Antibody Fv design against a haloarchaeal helix-turn-helix protein

The binder, an antibody Fv, covers a patch of helices and connecting loops on its target, a sigma factor-like helix-turn-helix DNA-binding protein from Haloarculaceae. The patch is largely polar, with serines, threonines, arginines and aspartates around a phenylalanine. All structures and outcomes here come from computation, not from measurement.

Target sequence: MSDIDIDAVLDRAGFDPEESVLTRRQAAVLALRERDLTQSTIADRFGTSRANVASIEASARENVRKARETVAVADAL

Starting design: VH: EVKLDETGGGLVQPGRPMKLSCVASGFTFSKLAMNWVRQSPEKGLEWVAQIQQSIFDAETYYSDSVKGRFTISRDDSKSSVYLQMNNLRAEDMGIYYCTSRVGSITYWGQGTLVTVSA VL: DVVMTQTPLSLPVSLGDQASISCRSSQSLLDDDGENSLHWYLQKPGQSPKLLIYKASNRFSGVPDRFSGSGSGTDFTLKISRVEAEDLGVYFCSQDYYDPPTFGGGTKLEIK

Modelled complex:
């Protein structure tokens, strides 16, 4: 896969940080993970630490988990 | 080829400010985090600050020894990163390097000497 | 912070000798690609650190094959098979798996 344009991916997904529980950096990391990039490959791509990418992903997935649970509860009310 | 070129070092009295600059070329500057690393005889090599790329909102991080006194910033249109150093202390003395990790490789500038003398 | 411990601090050699330098980290540097975020640099007087080996065992472009790196996890070794005058200086290991990146204290390779 050639170079991924994160801005284009997020725009096509309709990402809006004011409407989302995800920050832009969280959404970007999740988008790259969905494309099977490892945390270390993402770290290399952005010139940041592997530990930083792991922390961002963990926070992103927790936010997604909470959002899914909230929708499930609301739908069951 | 990747090049990093630091300027702005020199002699400064304790408590005074100084600003360092680094101009980068040979990579897409806006896509990468930028760092300052310093070197002294007493502490060796020591990371000072990082500024992330704009996709991470140019978020900044500092070592505890400089937090509150130093400010890192970037100007992507000039491919430049800066380090504003306020309230300089003797322990801040050393050679300051601008660094960036491009892929798996960390590149270093030639360094700029900061001397703090009473 | 991850502590990087280098031994020895000083390594006197004769030209043509083999040299071996150890670096140990307080945390594992083995990543999810099976690579180690451990790097080796040489710094000569008046110069910035110059990369020799990245990710434990990969020689950087232009580095002679007499330099080799090995190890995984927490224990790493840099080896120079036949020391030349241009190899003299201070060697540093570093890790950039964790924030902040941290550096070994250096090993001075010098003539006996």
């Amino acid at each position: 896969m050639s170079d991924i344009d994160i801005d284009a991916v997020l725009d096509r997904a309709g990402f809006d940080p004011e409407e989302s529980v995800l920050t832009r950096r969280q959404a970007a990391v999740l988008a790259l993970r969905e494309r099977d990039l490892t945390q270390s490959t993402i770290a290399d791509r952005f010139g940041t630490s592997r530990a930083n990418v792991a922390s961002i992903e963990a926070s992103a997935r927790e936010n997604v988990r909470k959002a899914r649970e909230t929708v499930a509860v609301a739908d069951a009310l | 080829e990747v090049k990093l070129d630091e300027t702005g070092g020199g002699l400064v009295q304790p408590g005074r400010p100084m600003k360092l600059s680094c101009v980068a070329s040979g990579f897409t500057f806006s896509k990468l985090a930028m760092n300052w690393v310093r070197q002294s005889p007493e502490k060796g090599l020591e990371w000072v600050a990082q500024i992330q790329q704009s996709i991470f909102d140019a978020e900044t991080y500092y070592s505890d020894s400089v937090k509150g006194r130093f400010t890192i910033s970037r100007d992507d249109s000039k491919s430049s990163v800066y380090l504003q150093m306020n309230n300089l202390r003797a322990e801040d003395m050393g050679i300051y390097y601008c660094t960036s990790r491009v892929g798996s490789i960390t590149y270093w500038g030639q360094g700029t000497l900061v001397t703090v003398s009473a | 912070d991850v502590v990087m411990t280098q031994t020895p601090l000083s390594l006197p050699v004769s030209l043509g000798d083999q040299a071996s330098i150890s670096c140990r980290s307080s945390q594992s540097l083995l990543d999810d690609d099976g690579e180690n975020s451990l790097h080796w640099y040489l710094q000569k007087p008046g110069q910035s650190p110059k990369l020799l080996i990245y990710k434990a065992s990969n020689r950087f472009s232009g580095v002679p094959d007499r330099f080799s790196g090995s190890g995984s996890g927490t224990d790493f070794t840099l080896k120079i098979s036949r020391v030349e005058a241009e190899d003299l200086g201070v060697y540093f290991c570093s890790q950039d798996y964790y924030d902040p990146p941290t550096f070994g204290g250096g090993t001075k390779l010098e003539i006996k």

Residues are numbered sequentially along each chain, not by an antibody scheme. Each step is made on, and compared with, the parent, meaning the best design so far.

1. Light-chain Asp32, which hydrogen-bonds to target Gln39 and Ser40 and forms a salt bridge with target Arg50, changes to Tyr. The variant scores level with the parent and is not kept. Tyr only grazes target Gln39, while heavy-chain Ile55 gains packing against target Phe46. Such shifts elsewhere may offset the lost bonds.

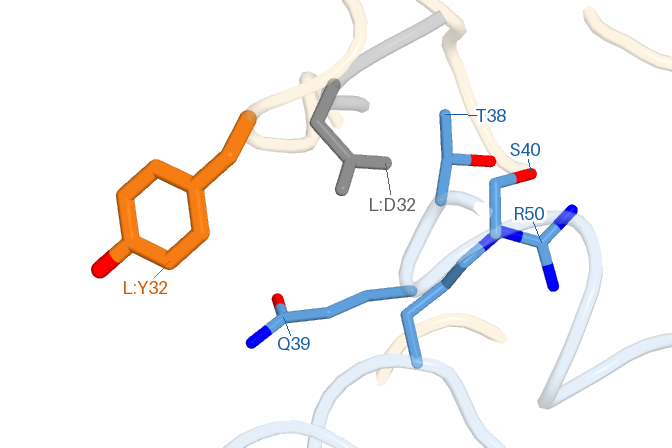
Light-chain Asp32 to Tyr, with the old side chain in gray, the new one in orange, and target Thr38, Gln39, Ser40 and Arg50 in blue. These views use one predicted model apiece and draw its polar contacts as dashes; only those that persist from model to model count as bonds in the text.

2. Heavy-chain Arg101 to Thr replaces a residue that pairs with target Asp44, lies against target Gly47 and hydrogen-bonds to the backbone of target Thr48. The change is predicted to be very harmful and is dropped. The complex cannot be modelled reliably. A short, neutral side chain probably lacks both the reach and the charge for these contacts.

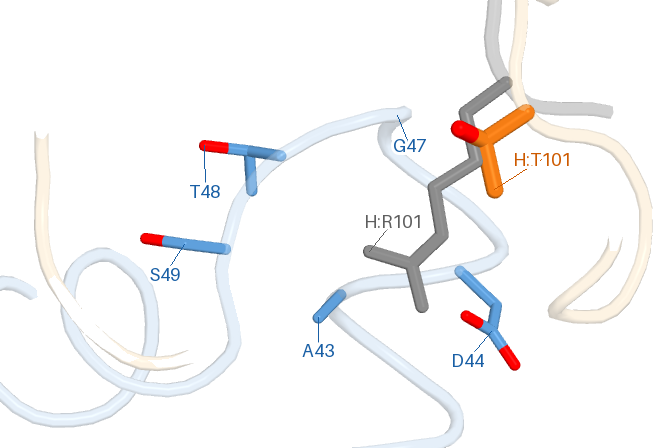
Heavy-chain Arg101 to Thr, beside target Asp44, Gly47 and Thr48.

3. Heavy-chain Ala33, in faint contact with target Phe46 and Gly47, changes to Asp. This is predicted to be harmless but no help, so the parent stays. Asp hydrogen-bonds to target Thr48, a gain perhaps cancelled by the cost of stripping water from a carboxylate.

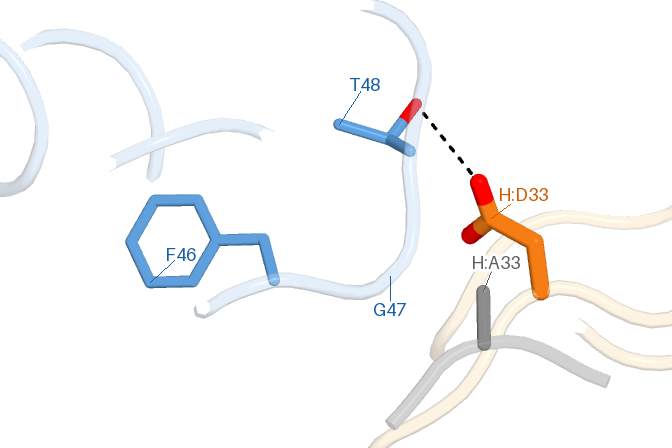
Heavy-chain Ala33 to Asp, with target Phe46, Gly47 and Thr48.

4. This step combines heavy-chain Lys31 to Arg and Glu59 to Trp. The lysine brushes target Arg45 and Phe46, and the glutamate brushes target Arg25. The pair scores about the same as the parent, and neither is kept. The new Arg forms a salt bridge with target Asp7, while Trp remains peripheral. The bridge may be too exposed to water to add much.

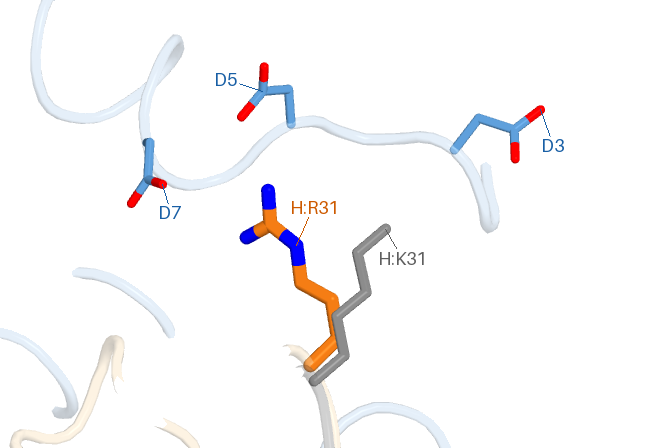
Heavy-chain Lys31 to Arg, near target Asp3, Asp5 and Asp7.

5. Light-chain Asp31 to Glu lengthens a side chain that rests on target Ser40 and hydrogen-bonds to it. By the score the two designs are about equal, and the parent stands. Glu keeps both contacts, which may explain the tolerance, although light-chain Asp32 loses its salt bridge to target Arg50 and light-chain Asp33 its bond to target Thr38.

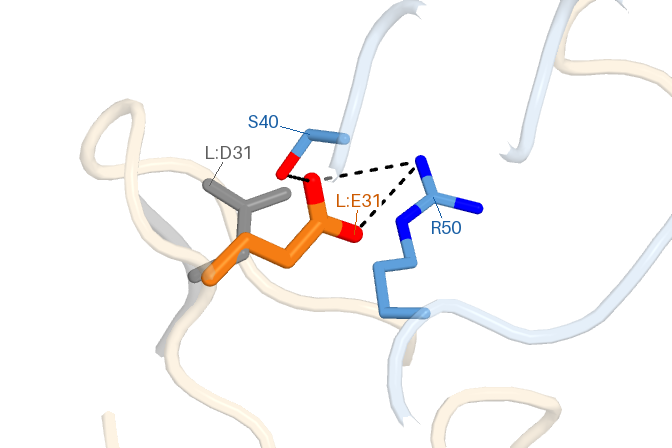
Light-chain Asp31 to Glu, with target Ser40 and Arg50.

6. Heavy-chain Gln53, hydrogen-bonded to the backbone of target Phe46, changes to Asn. The variant scores above the parent and replaces it. Asn hardly reaches Phe46, but heavy-chain Ala33 gains a backbone hydrogen bond to that residue, heavy-chain Ile55 packs against it, and heavy-chain Gln52 bonds to target Thr48. The shorter side chain seems to let its neighbours settle closer, outweighing a lost bond between heavy-chain Ser104 and target Asp44.

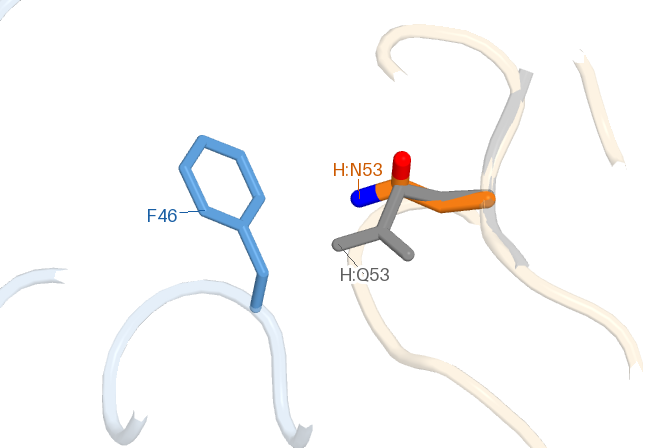
Heavy-chain Gln53 to Asn, next to target Phe46.

7. Heavy-chain Ile55 to Phe comes with light-chain Tyr97 to Arg. The isoleucine packs against target Ile6 and Phe46; the tyrosine lies on target Arg50 and Ala51 and hydrogen-bonds to both. The result is far inferior by the score and is discarded. No dependable binding geometry emerges. The new Phe may crowd its site, or the new Arg may repel target Arg50, but the effects cannot be separated.

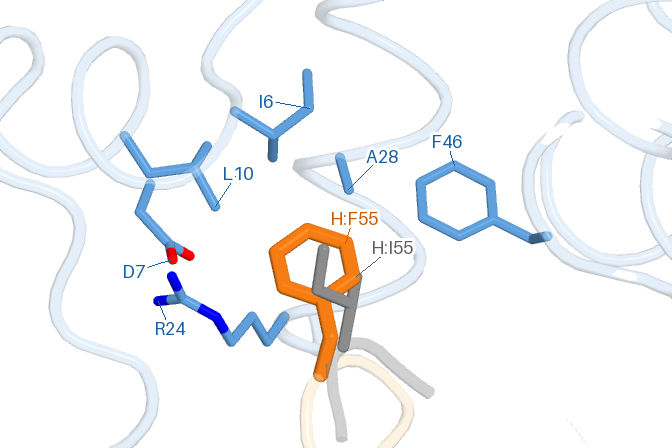
Heavy-chain Ile55 to Phe, among target Ile6, Asp7, Ala28 and Phe46.

8. Light-chain Asp33 to Glu and Tyr97 to Phe are made together. The aspartate hydrogen-bonds to target Thr38 and Thr41, and the tyrosine to target Arg50 and Ala51. The pair is predicted to be neutral and is not carried forward. Glu keeps both bonds and adds packing on target Ser40. Phe loses the bond to Arg50 but retains the packing and the backbone bond to Ala51, suggesting that the hydroxyl is dispensable.

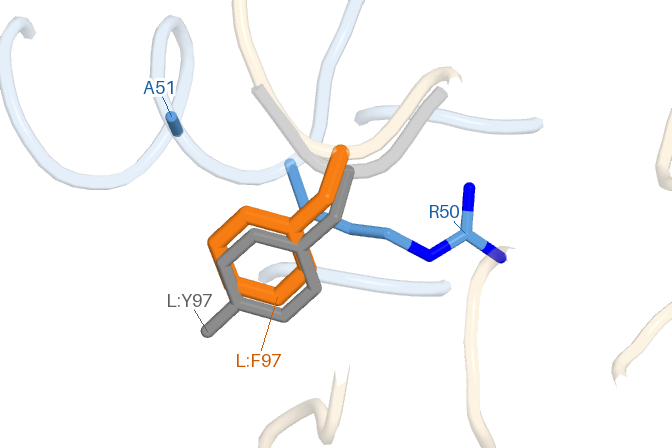
Light-chain Tyr97 to Phe, with target Arg50 and Ala51.

9. Light-chain Asp32 to Leu replaces the carboxylate that bonds to target Gln39, Ser40 and Arg50. The variant scores far below the parent, which stays. Its placement on the target is uncertain. Leu cannot hydrogen-bond through its side chain at this polar site, but Tyr gave up the same bonds without penalty in an earlier parent, so lost contacts are not the whole explanation.

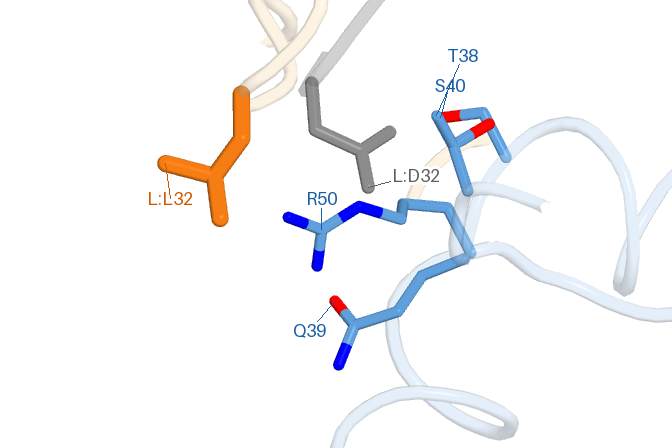
Light-chain Asp32 to Leu, overlaid on the parent's pose, with target Thr38, Gln39, Ser40 and Arg50.

10. Heavy-chain Ser104 to Ala accompanies light-chain Asp33 to Pro. The serine only skims target Asp44, while the aspartate bonds to target Thr38 and Thr41. Together they are predicted to be harmful, and both are dropped. Pro makes no lasting contact, and neighbouring light-chain Asp32 loses its bonds to target Gln39 and Ser40. Ala still skims Asp44, so a loop distorted by proline is the likelier cause, though it is not tested alone.

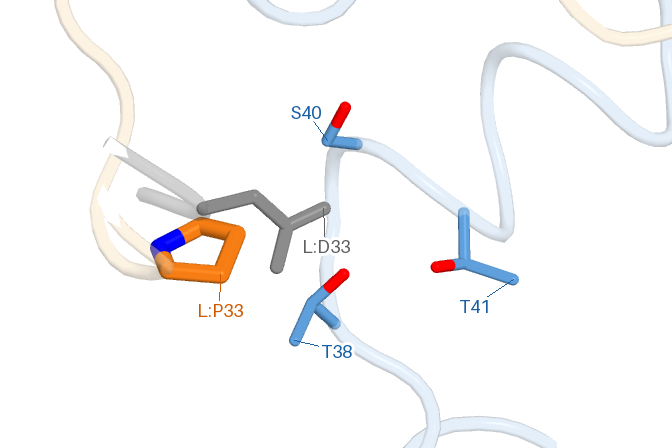
Light-chain Asp33 to Pro, beside target Thr38, Ser40 and Thr41.

11. Heavy-chain Leu32 to Phe and Ile55 to Gln alter two residues that pack against target Phe46, the isoleucine also meeting target Ile6. By the score this design is far inferior, and the parent is retained. Gln still packs there, but the new Phe makes only glancing contact. Light-chain Asp32 loses its bonds to target Gln39 and Ser40, while heavy-chain Ser104 regains its bond to target Asp44. Either change may have shifted how the whole Fv sits.

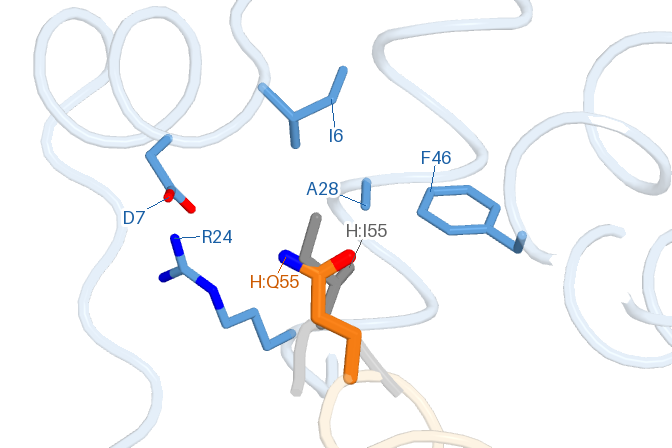
Heavy-chain Ile55 to Gln, among target Ile6, Asp7, Ala28 and Phe46.

12. Heavy-chain Ile55, lying against target Ile6 and Phe46, changes to Thr. The change is predicted to be helpful and is carried forward. Thr keeps the Phe46 contact and gains a backbone-to-backbone hydrogen bond with target Arg25, whose backbone also bonds to heavy-chain Asp57. A smaller branched side chain plausibly lets the loop approach the target helix.

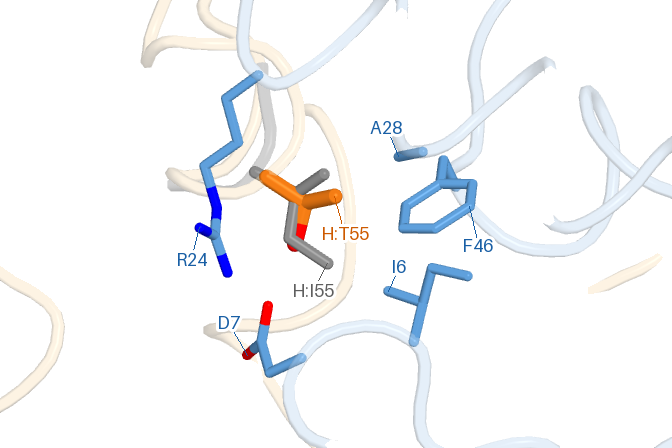
Heavy-chain Ile55 to Thr, among target Ile6, Asp7, Ala28 and Phe46.

13. Heavy-chain Phe56 to Leu replaces a ring that touches target Arg25, Phe46, Thr48 and Ile56. The variant is superior by the score and becomes the parent. Leu retains only Arg25 and Phe46 as partners, but heavy-chain Gln52 and Tyr61 now hydrogen-bond to target Asn52, and heavy-chain Asn53 packs against target Phe46. Less bulk appears to permit these contacts, at the cost of the salt bridge from heavy-chain Asp57 to target Arg25 and the packing of light-chain Tyr98 on target Ala51.

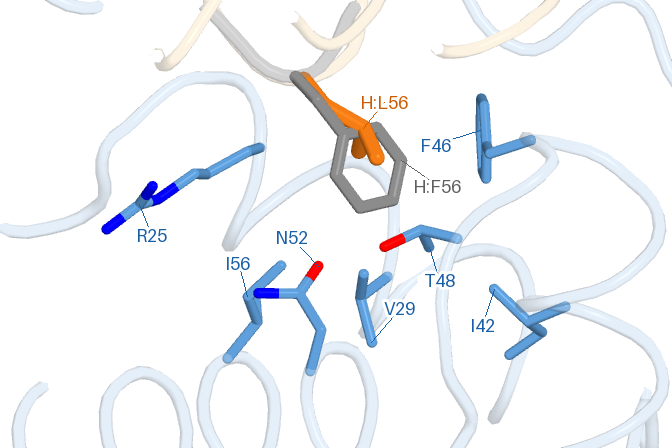
Heavy-chain Phe56 to Leu, with target Arg25, Phe46, Thr48, Asn52 and Ile56.

14. Heavy-chain Ser104, just within reach of target Asp44, changes to His. The design scores on a par with the parent and is set aside. His hydrogen-bonds to Asp44, but light-chain Lys55 loses its salt bridge to the same residue, so one partner may simply replace another.

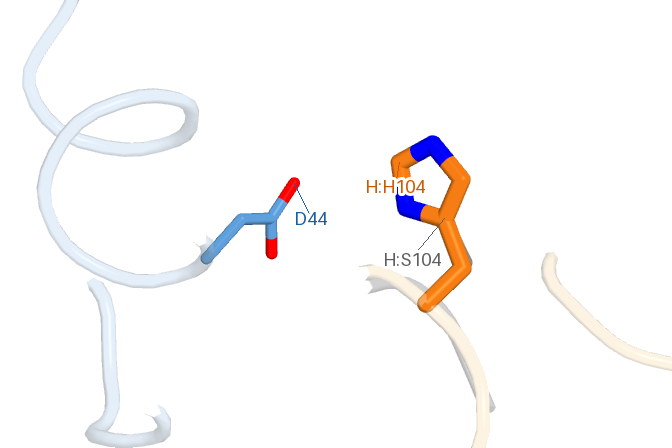
Heavy-chain Ser104 to His, next to target Asp44.

15. Light-chain Asp32, still bonded to target Gln39, Ser40 and Arg50, changes to Thr. This scores below the parent and is not kept. Thr merely grazes Arg50, light-chain Asp31 loses its packing on target Ser40, and light-chain Asp33 loses contacts with target Thr38 and Thr41. The disturbance spreads further along the loop than with Tyr, which may account for the difference.

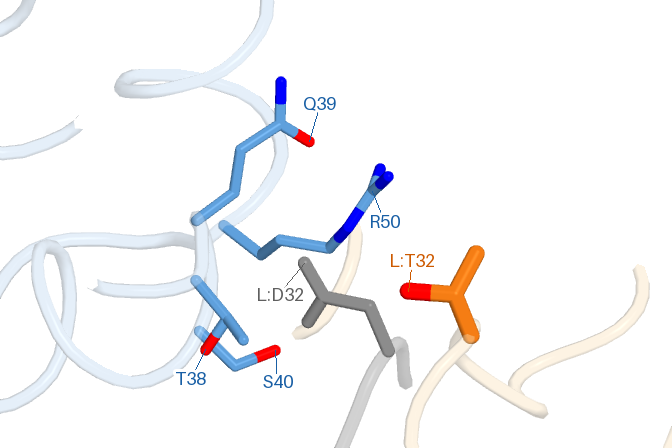
Light-chain Asp32 to Thr, with target Thr38, Gln39, Ser40 and Arg50.

16. Light-chain Asp33 to Asn is paired with light-chain Tyr97 to Met. The aspartate bonds to target Thr38 and Thr41; the tyrosine bonds to target Arg50 and Ala51 and rests on the former. The pair scores above the parent, and both are kept. Asn preserves the aspartate's contacts, while Met keeps the packing and the backbone bond to Ala51. The hydrogen bond to Arg50 goes, as does the salt bridge from light-chain Lys55 to target Asp44. The contacts do not explain the gain, and neither change can be credited alone.

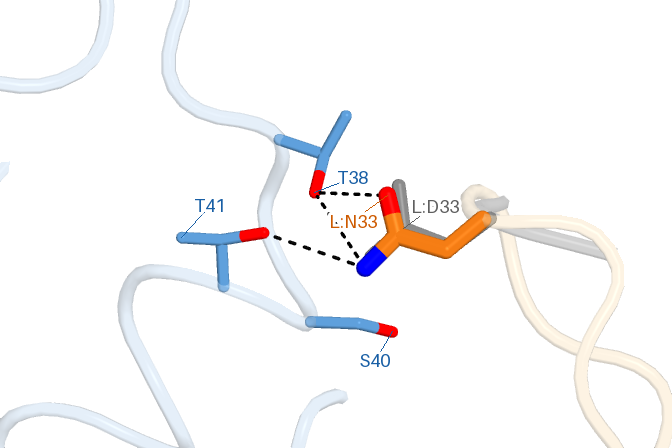
Light-chain Asp33 to Asn, beside target Thr38, Ser40 and Thr41.

The best design overall comes from step 16. It carries heavy-chain Gln53 to Asn, Ile55 to Thr and Phe56 to Leu, with light-chain Asp33 to Asn and Tyr97 to Met. It scores far above the starting design, and its interface is predicted with confidence.

Final design: VH: EVKLDETGGGLVQPGRPMKLSCVASGFTFSKLAMNWVRQSPEKGLEWVAQIQNSTLDAETYYSDSVKGRFTISRDDSKSSVYLQMNNLRAEDMGIYYCTSRVGSITYWGQGTLVTVSA VL: DVVMTQTPLSLPVSLGDQASISCRSSQSLLDDNGENSLHWYLQKPGQSPKLLIYKASNRFSGVPDRFSGSGSGTDFTLKISRVEAEDLGVYFCSQDMYDPPTFGGGTKLEIK

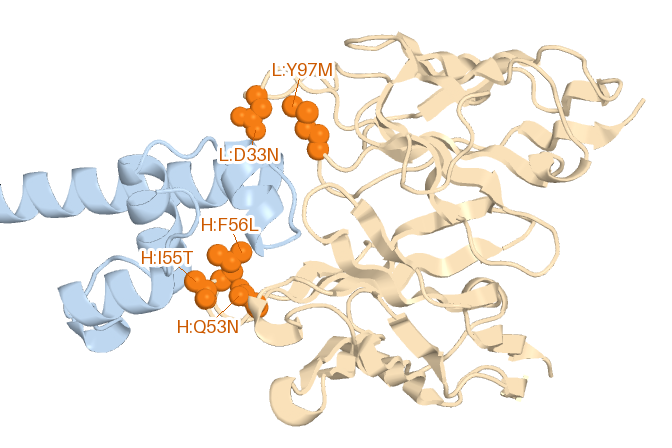
The final complex, with the target in pale blue, the binder in pale orange and the side chains that differ from the start as orange spheres.

Around target Phe46 and Arg25, the predictions favor compact side chains: heavy-chain Asn53, Thr55 and Leu56, alongside the original Leu32. Each of the three reductions helps as a single change, apparently by letting the backbone and neighbouring residues form hydrogen bonds. Heavy-chain position 101 seems to need a long, positive side chain to reach target Asp44 and the nearby backbone.

Along target Thr38 to Thr41, the predictions favor hydrogen-bonding groups on the light chain: Asp or Glu at 31, Asp at 32, where it also pairs with target Arg50, and Asn or an acid at 33. Light-chain position 97 suits an uncharged side chain that can lie along target Arg50, with Met scoring best in combination with light-chain Asn33.

The changes to avoid are Thr at heavy-chain 101 and Leu or Thr at light-chain 32, although Tyr is tolerated at the latter in the starting design. Phe at heavy-chain 32, Phe or Gln at heavy-chain 55, Pro at light-chain 33 and Arg at light-chain 97 are suspect, but appear only in paired changes. Adding a lone hydrogen bond or salt bridge brings no predicted gain here; a closer fit of the heavy-chain loop appears to matter more.